The target was a glycosyltransferase family 4 protein from Helicobacter, with this sequence: MNVSSYYKEKGQDAVLEAYYRSEADIPLVFVGFLNAGDTLDSLKTLKTQLDHTYGTREVHFLYQLPREQVLEIFKKATLFLHASHEEGFPMVILESMQFGIPFICTDVGNVRDLCAELIINSPLEMATKINALLGSPDYYNQMSQELHYTIKEYTYEKIVGKVESVIQD

The starting minibinder had this sequence: MTFDEAVEEVAKDPKDKKLYDRMMAKGANSLKIGYFLYFNIQAYELLEKEKDNLDSEEVIDLRKHYDKATKIIEKHLDDKDNN

Predicted complex (target, then binder):
């Protein structure tokens, strides 16, 4: 699953490439917001090219969904994929951690403080991590448990301490 | 929820929007803004979940931490106004 507005800097093209280069046998779902640009059309064109190169795969491009439906899709996700080039604070990553869903993400915002193990730097590295997590129930469960434990440091009472620490910087 | 969606949700509360605008005007980085947004979104979600139980220990504790966080941010911004 990926959740972000359909902008080139959100890296949906890298997510799409990584998925096709992976051994995953589950569908890929994008959930986002349309804008005036052509990013979604460009992604559909890329999908067609990747289908010809790697074989046809099930990909859904969803948009303008109510938040309740987005959360329902999110709770059913196996992995959360995020390849943004610029992200100050990836709130969607914290949401994946709340559900115990392993993320695979570029090194943006505070992600390194959340889980450095799940950081990647290319579509090939993302595909490799997809294969590792889907191919090993033990590794998947270890990452899910570590993320679920780490998110307990982001309760409202503990976030006050983080706000104080960051503001004094 | 995306960062931009969180900004929109926080903007619905006039007090939180004013604080957000002050932080942005003072050049707060994305980490500072991100923790502020995340905290407020968690707070809004708890208040909605507990809207029939506003006297619960969870809501009372939330209000204490919300007030503390707001005062910390306001003091920091007030100190920058004097520098």
């Amino acid at each position: 699953m990926n959740v972000s507005s359909y902008y080139k800097e959100k890296g949906q093209d890298a997510v799409l490439e990584a998925y096709y280069r992976s051994e995953a046998d589950i569908p890929l779902v994008f959930v986002g917001f349309l804008n005036a640009g052509d990013t979604l059309d460009s992604l559909k064109t890329l999908k067609t090219q990747l289908d010809h190169t790697y074989g046809t795969r099930e990909v859904h491009f969803l948009y303008q969904l109510p938040r309740e439906q987005v959360l329902e899709i999110f709770k059913k996700a196996t992995l959360f994929l995020h390849a943004s080039h610029e992200e100050g604070f990836p709130m969607v990553i914290l949401e994946s951690m709340q559900f115990g869903i392993p993320f695979i993400c570029t090194d943006v915002g505070n992600v390194r403080d959340l889980c450095a193990e799940l950081i990647i730097n290319s579509p090939l590295e993302m595909a490799t991590k997809i294969n590792a997590l889907l191919g090993s129930p033990d590794y998947y469960n270890q990452m899910s448990q570590e993320l679920h434990y780490t998110i307990k440091e982001y309760t409202y009472e503990k976030i006050v301490g983080k706000v104080e620490s960051v503001i004094q910087d | 929820m995306t960062f931009d969606e969180a900004v929109e949700e926080v903007a619905k509360d006039p007090k939180d929007k004013k604080l957000y605008d002050r932080m942005m005007a003072k050049g707060a980085n994305s980490l500072k803004i991100g923790y502020f947004l995340y905290f407020n979104i968690q707070a809004y979600e708890l208040l909605e979940k507990e809207k029939d139980n506003l006297d619960s220990e969870e809501v009372i504790d939330l209000r204490k931490h919300y007030d503390k966080a707001t005062k910390i941010i306001e003091k920091h911004l007030d100190d920058k106004d004097n520098n």

Every structure and binding outcome here was predicted by computation, and none was measured.

The first step was Glu45→Lys, in the binder's third helix, and once it was introduced, predicted binding became neither tighter nor weaker. The glutamate had formed a salt bridge with the target's Arg67, whereas the lysine only grazed the target's Glu95 and Gln98. The salt bridge apparently counted for little, and the swap was not kept.

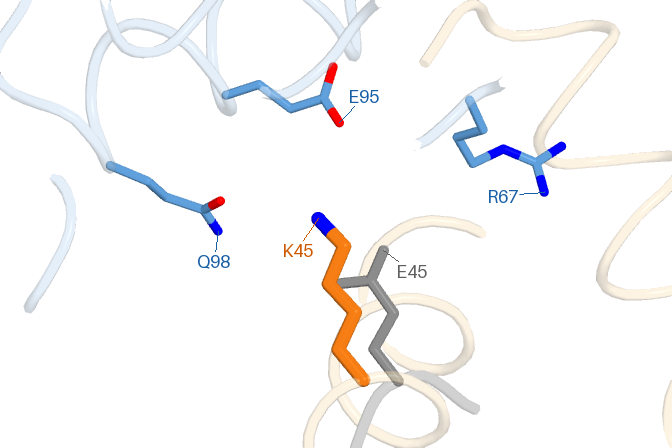
Glu45→Lys beside the target's Arg67, Glu95 and Gln98, with the old side chain gray, the new one orange and target residues blue. The close-ups each come from a single predicted structure, whose polar contacts are dashed; some don't hold up in repeat predictions, and the text doesn't count them.

Seemingly, the Ala69→Ser variant's predicted affinity was about that of the best design so far, still the starting one. Both small side chains rested against the target's Val160 from the fourth helix. The added hydroxyl brought no new contact, and alanine stayed.

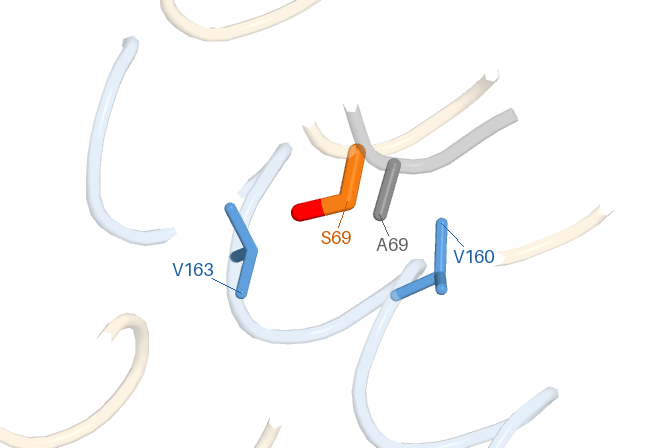
Ala69→Ser with the target's Val160 and Val163.

Next to the best design so far, the Glu45→Phe variant was predicted to bind worse. It could not be placed reliably on the target, so no new contacts explained the drop. Losing the salt bridge to the target's Arg67 was unlikely to be the whole cause, since lysine had lost it harmlessly. Perhaps this position tolerated a bulky, nonpolar ring poorly.

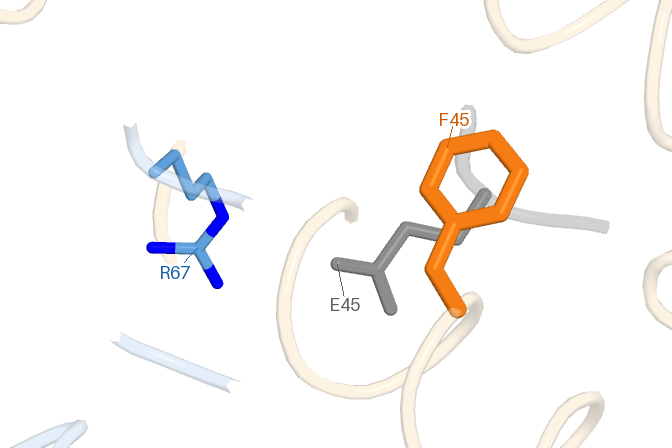
Glu45→Phe with the target's Arg67.

Once Gly34→Pro was introduced, the design became a weaker binder in the prediction. The glycine, in the third helix, had only brushed the target's Phe89, and the variant's position on the target was uncertain. Proline lacks the backbone amide hydrogen that a helix relies on, so it may have distorted the helix itself.

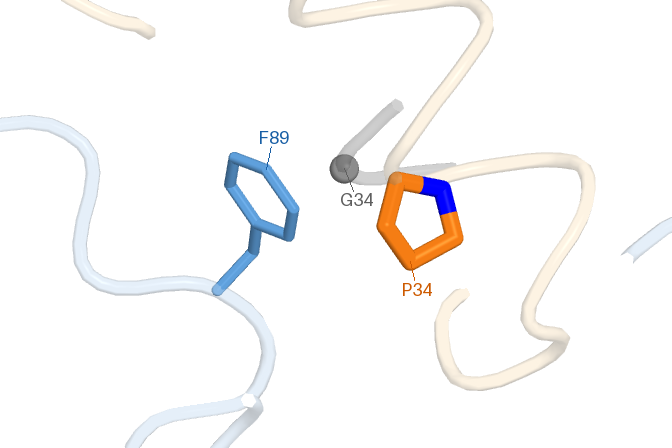
Gly34→Pro, laid onto the earlier design's pose, with the target's Phe89.

The computed affinity of the His65→Asn variant seemed level with that of the best design so far. From the fourth helix, histidine had lain against the target's Tyr156, Glu157 and Val160, and asparagine held on to all but Glu157. Elsewhere, the binder's Leu31 reached the target's Val166 and its Leu37 the target's Met91, with no net benefit.

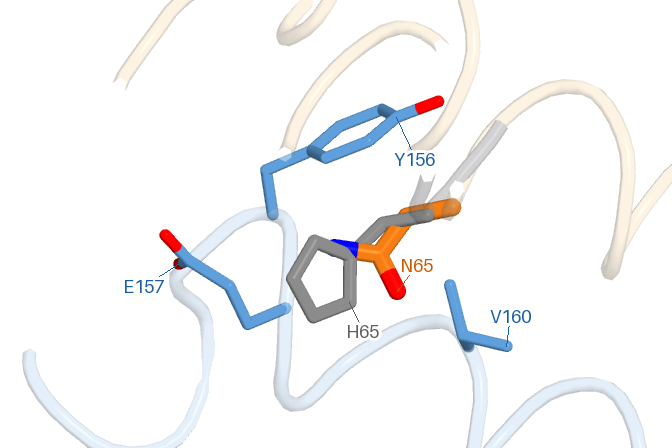
His65→Asn with the target's Tyr156, Glu157 and Val160.

Beside the best design so far, the Glu58→Ile variant was expected to bind about equally well. Either side chain at this fourth-helix position merely skimmed the target's Tyr156, so the added hydrophobic surface probably had little to cover. The binder's Leu37 again met the target's Met91, but the swap was set aside.

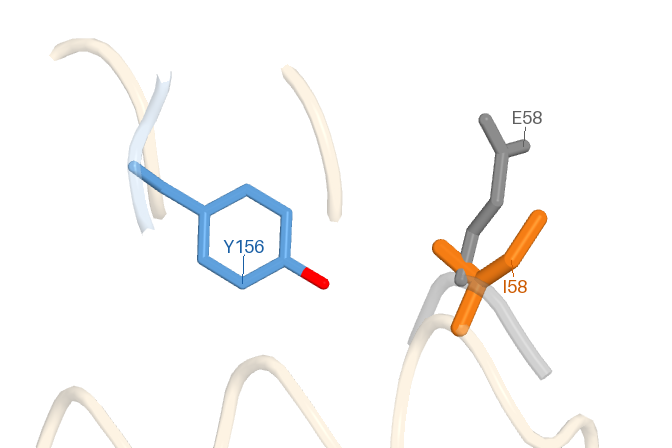
Glu58→Ile with the target's Tyr156.

With Ile73→Val in place, modelled binding became neither tighter nor weaker. The isoleucine, also in the fourth helix, had touched the target's Val163 and Ile167, while the shorter valine reached only Ile167. The binder's Thr2 picked up the target's Val3 and Ser4, and its Glu45 came near the like-charged Glu95 of the target. These small changes may have offset one another, and the starting design stood.

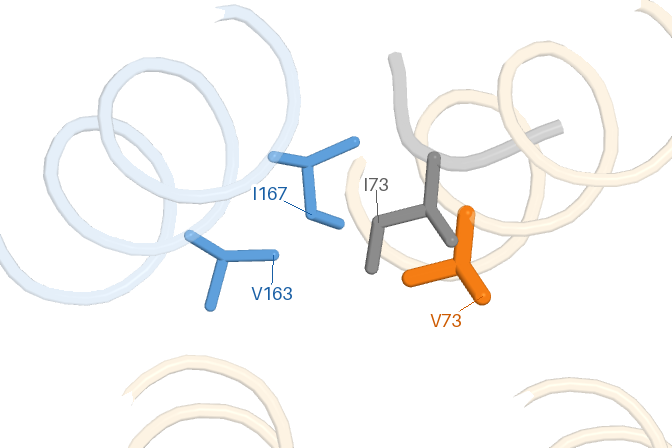
Ile73→Val with the target's Val163 and Ile167.

At the next step, the Lys32→Leu variant's predicted affinity was far higher than that of the best design so far. The lysine, early in the third helix, had lain against the target's Val166 and Ile167, bringing a charge to a nonpolar surface. Leucine settled against the target's Val163 and Ile167, and probably covered that patch without the cost of drawing a charged group away from water.

Nearby, the binder's Asn29 and Leu31 gained the target's Val166, and Leu31 also met the target's Gly109. The binder's Ala6, Ser30 and Phe39 let go of the target's Met91, Gly88 and Val160, respectively. Leu32 was carried forward, and the following swaps were made on this design.

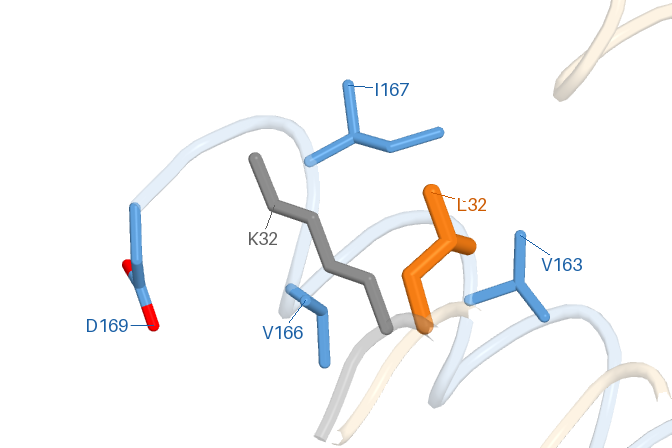
Lys32→Leu with the target's Val163, Val166 and Ile167.

Once Ile73→Trp was introduced, predicted binding became weaker. Isoleucine had by now touched only the target's Val163. Tryptophan spread across the target's Val160, Val163, Glu164 and Ile167 and hydrogen-bonded to the backbone of Val160, but the whole binder shifted. Despite some gains elsewhere, its Glu5, Asn29 and Leu31 lost the target's Phe33, Val166 and Gly109, respectively. The large ring seemed to win its own contacts at the expense of the overall fit.

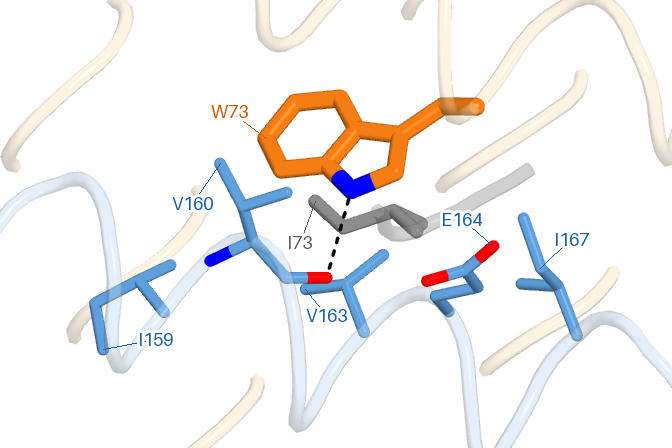
Ile73→Trp, the old binder laid onto the new pose, with the target's Val160, Val163, Glu164 and Ile167.

The Tyr35→Glu variant's computed affinity came out lower than that of the best design so far. From the third helix, the tyrosine had pressed against the target's Phe89, Lys162 and Val166. Glutamate kept Phe89 and Lys162 and hydrogen-bonded to the target's Tyr154, but lost Val166, while the binder's Leu31 lost the target's Asn110. A new polar bond was apparently a poor exchange for an aromatic ring in largely nonpolar surroundings.

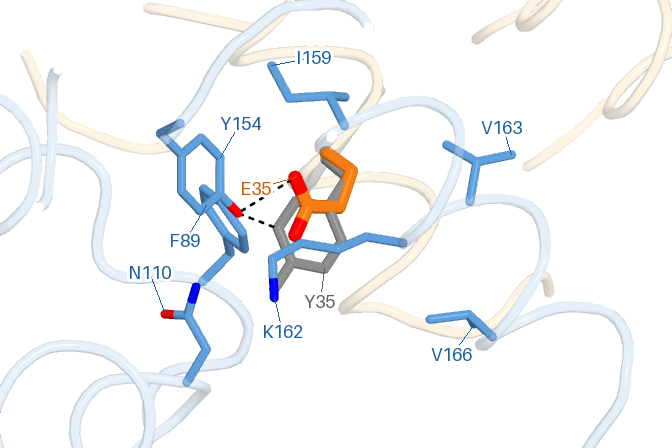
Tyr35→Glu with the target's Phe89, Tyr154, Lys162 and Val166.

Next to the best design so far, the Glu45→Asp variant bound about equally well in the prediction. Aspartate kept the negative charge but, being shorter, lost the salt bridge to the target's Arg67 and found no lasting partner. As with lysine, the bridge looked dispensable, and glutamate stayed.

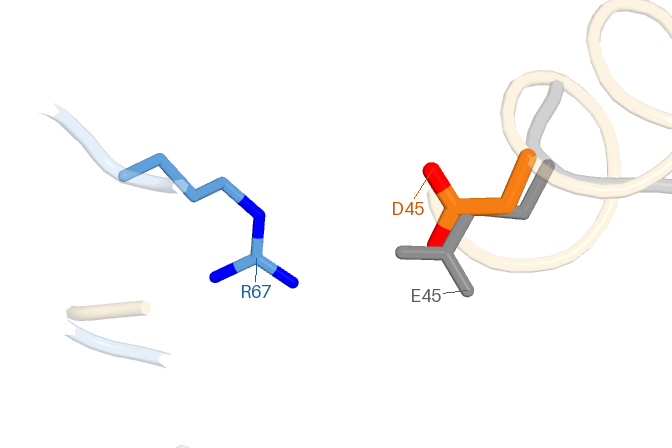
Glu45→Asp with the target's Arg67.

Once Tyr38→Gln was introduced, the design was predicted to be neither a tighter nor a weaker binder. This third-helix tyrosine had nestled among the target's Phe89, Met91, Leu94, Tyr154 and Ile159 and hydrogen-bonded to its Gln98. Glutamine retained only Phe89, Leu94 and Ile159. Neighbours may have compensated, since the binder's Tyr35 reached the target's Ile159, and its Gln42 traded a hydrogen bond to the target's Gln98 for a backbone one with the target's Tyr156.

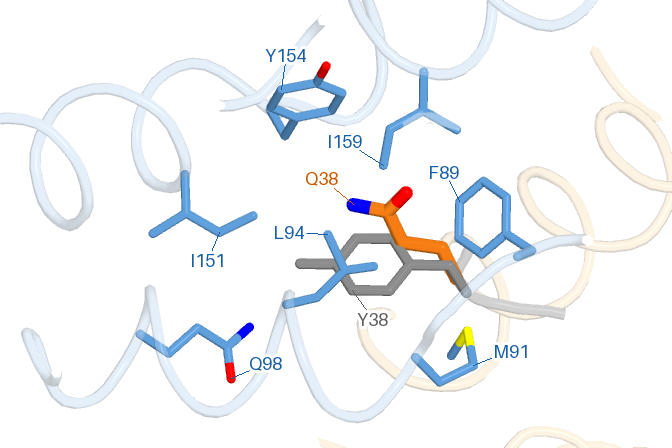
Tyr38→Gln with the target's Phe89, Met91, Leu94, Gln98, Tyr154 and Ile159.

For the His76→Ile variant, modelled affinity was far lower than that of the best design so far. Both side chains, late in the fourth helix, touched the target's Ile167. The binder's Leu31 and Leu32, however, lost the target's Val166 and Ile167, respectively, while its Ser30 and Ile72 gained the target's Gly88 and Val163. Disturbed packing around the leucines may have contributed, though the contacts did not fully explain so large a drop.

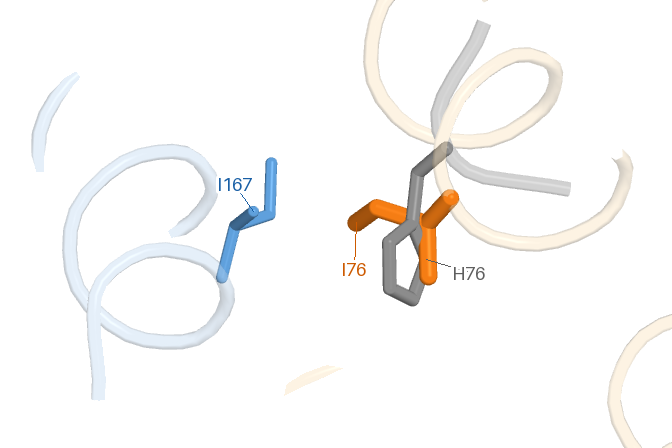
His76→Ile with the target's Ile167.

Set against the best design so far, the Tyr38→Trp variant was predicted to bind about as well. Tryptophan covered much the same nonpolar surface, leaned on the target's Glu95 and Gln98, and hydrogen-bonded to the backbone of the target's Tyr154 instead of to Gln98. With glutamine also tolerated, this position seemed permissive despite its broad contact, and tyrosine stayed.

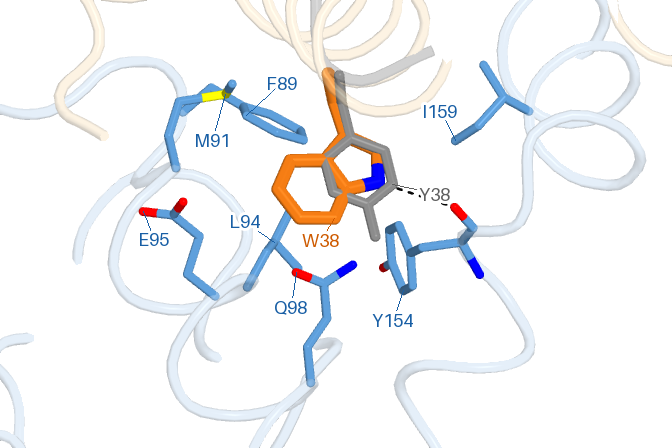
Tyr38→Trp with the target's Phe89, Met91, Leu94, Glu95, Gln98 and Tyr154.

When His65→Met went in, computed binding grew neither tighter nor weaker. Methionine lay against the target's Tyr156, Glu157 and Val160, just as histidine had. Together with the asparagine step, this suggested that nothing here depended on the histidine ring, and the swap was not kept.

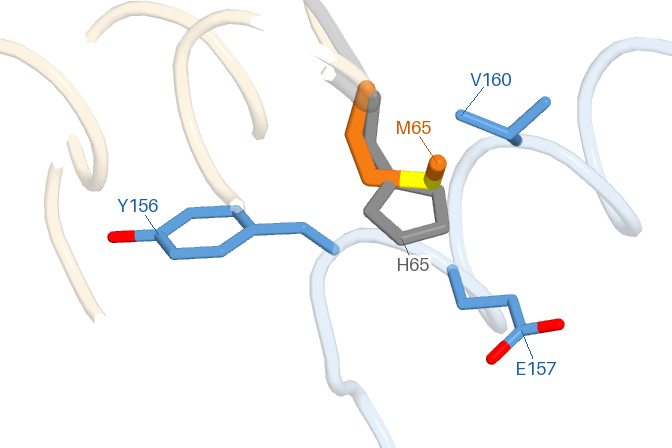
His65→Met with the target's Tyr156, Glu157 and Val160.

The Ala69→Met variant's predicted affinity, compared with that of the best design so far, was higher. In this design alanine had scarcely reached the target's Val160, whereas methionine extended to its Val163, and the binder's Tyr35 gained the target's Ile159. A long, flexible, nonpolar side chain plausibly filled space that alanine and serine could not, beside the patch covered by the binder's Leu32. Met69 was carried forward.

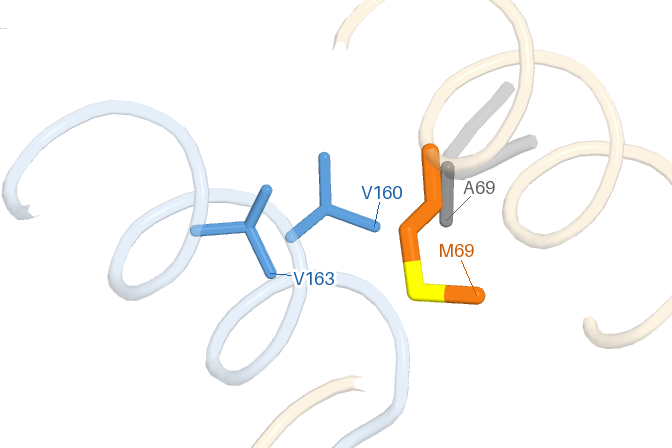
Ala69→Met with the target's Val160 and Val163.

Next to that new best design, the Phe39→Leu variant was expected to bind worse. Both residues contacted the target's Tyr156 and Ile159 from the third helix, and the binder's Glu45 even regained its salt bridge with the target's Arg67. The contacts alone thus gave no explanation, although a broad aromatic ring may have fitted this surface more closely than leucine did.

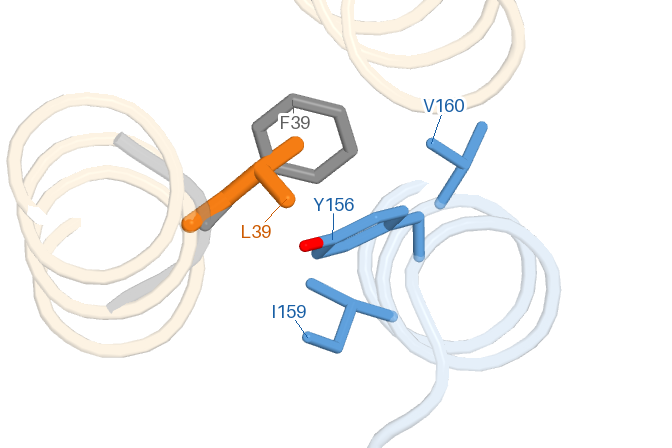
Phe39→Leu with the target's Tyr156, Ile159 and Val160.

Once Tyr35→Arg was introduced, predicted binding became far weaker. The tyrosine had contacted the target's Phe89, Ile159, Lys162 and Val166 and hydrogen-bonded to its Asn110. Arginine kept only Ile159, and the binder's Leu31 lost the target's Gly109. Charges of both signs had now fared worse here, which pointed to the loss of the ring, and repulsion from the target's Lys162 may have added to arginine's cost.

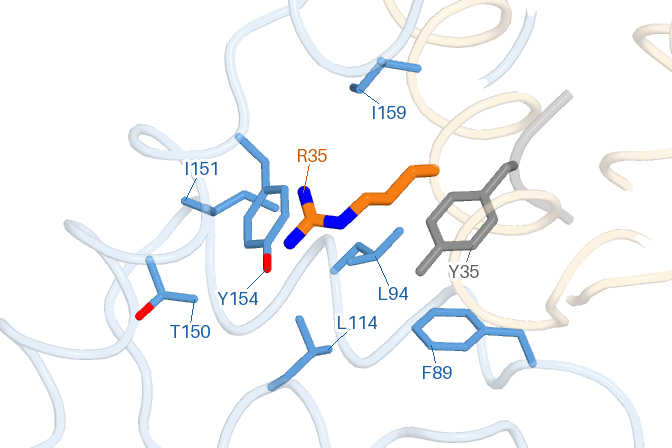
Tyr35→Arg with the target's Phe89, Leu94, Tyr154 and Ile159.

The best design overall was Lys32→Leu/Ala69→Met, which had a confidently modelled interface and was predicted to bind far better than the start. Its sequence was: MTFDEAVEEVAKDPKDKKLYDRMMAKGANSLLIGYFLYFNIQAYELLEKEKDNLDSEEVIDLRKHYDKMTKIIEKHLDDKDNN

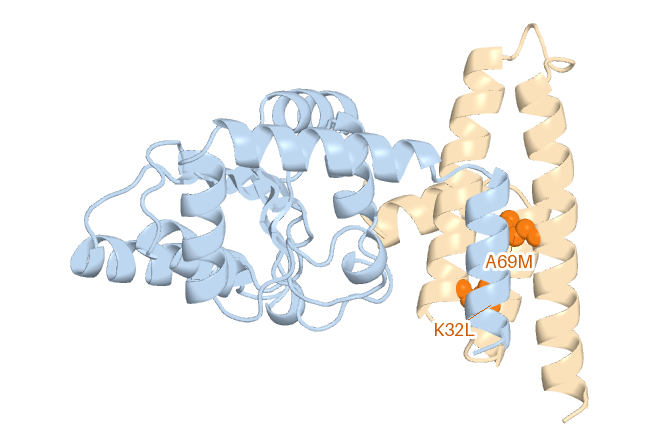
The whole final complex, with the target pale blue, the binder pale orange and the side chains from Lys32→Leu/Ala69→Met as orange spheres.

What the predictions favored, above all, was nonpolar cover for the target helix bearing Ile159, Val163, Val166 and Ile167. On the binder, that meant leucine at position 32 and a long hydrophobic side chain such as methionine at 69. They also favored keeping the binder's aromatic Tyr35 between the target's Phe89 and that helix, its Phe39 against the target's Tyr156 and Ile159, and its His76 beside the target's Ile167. Binder positions 38, 58 and 65 accepted the alternatives tried, and position 45 accepted either charge.

The predictions disfavored a charge at binder position 35, proline at 34, phenylalanine at 45, tryptophan at 73, leucine at 39 and isoleucine at 76. Extra hydrophobic surface was therefore not enough in itself. It appeared to help where it reached the target's patch around Val163 while leaving the binder seated as before.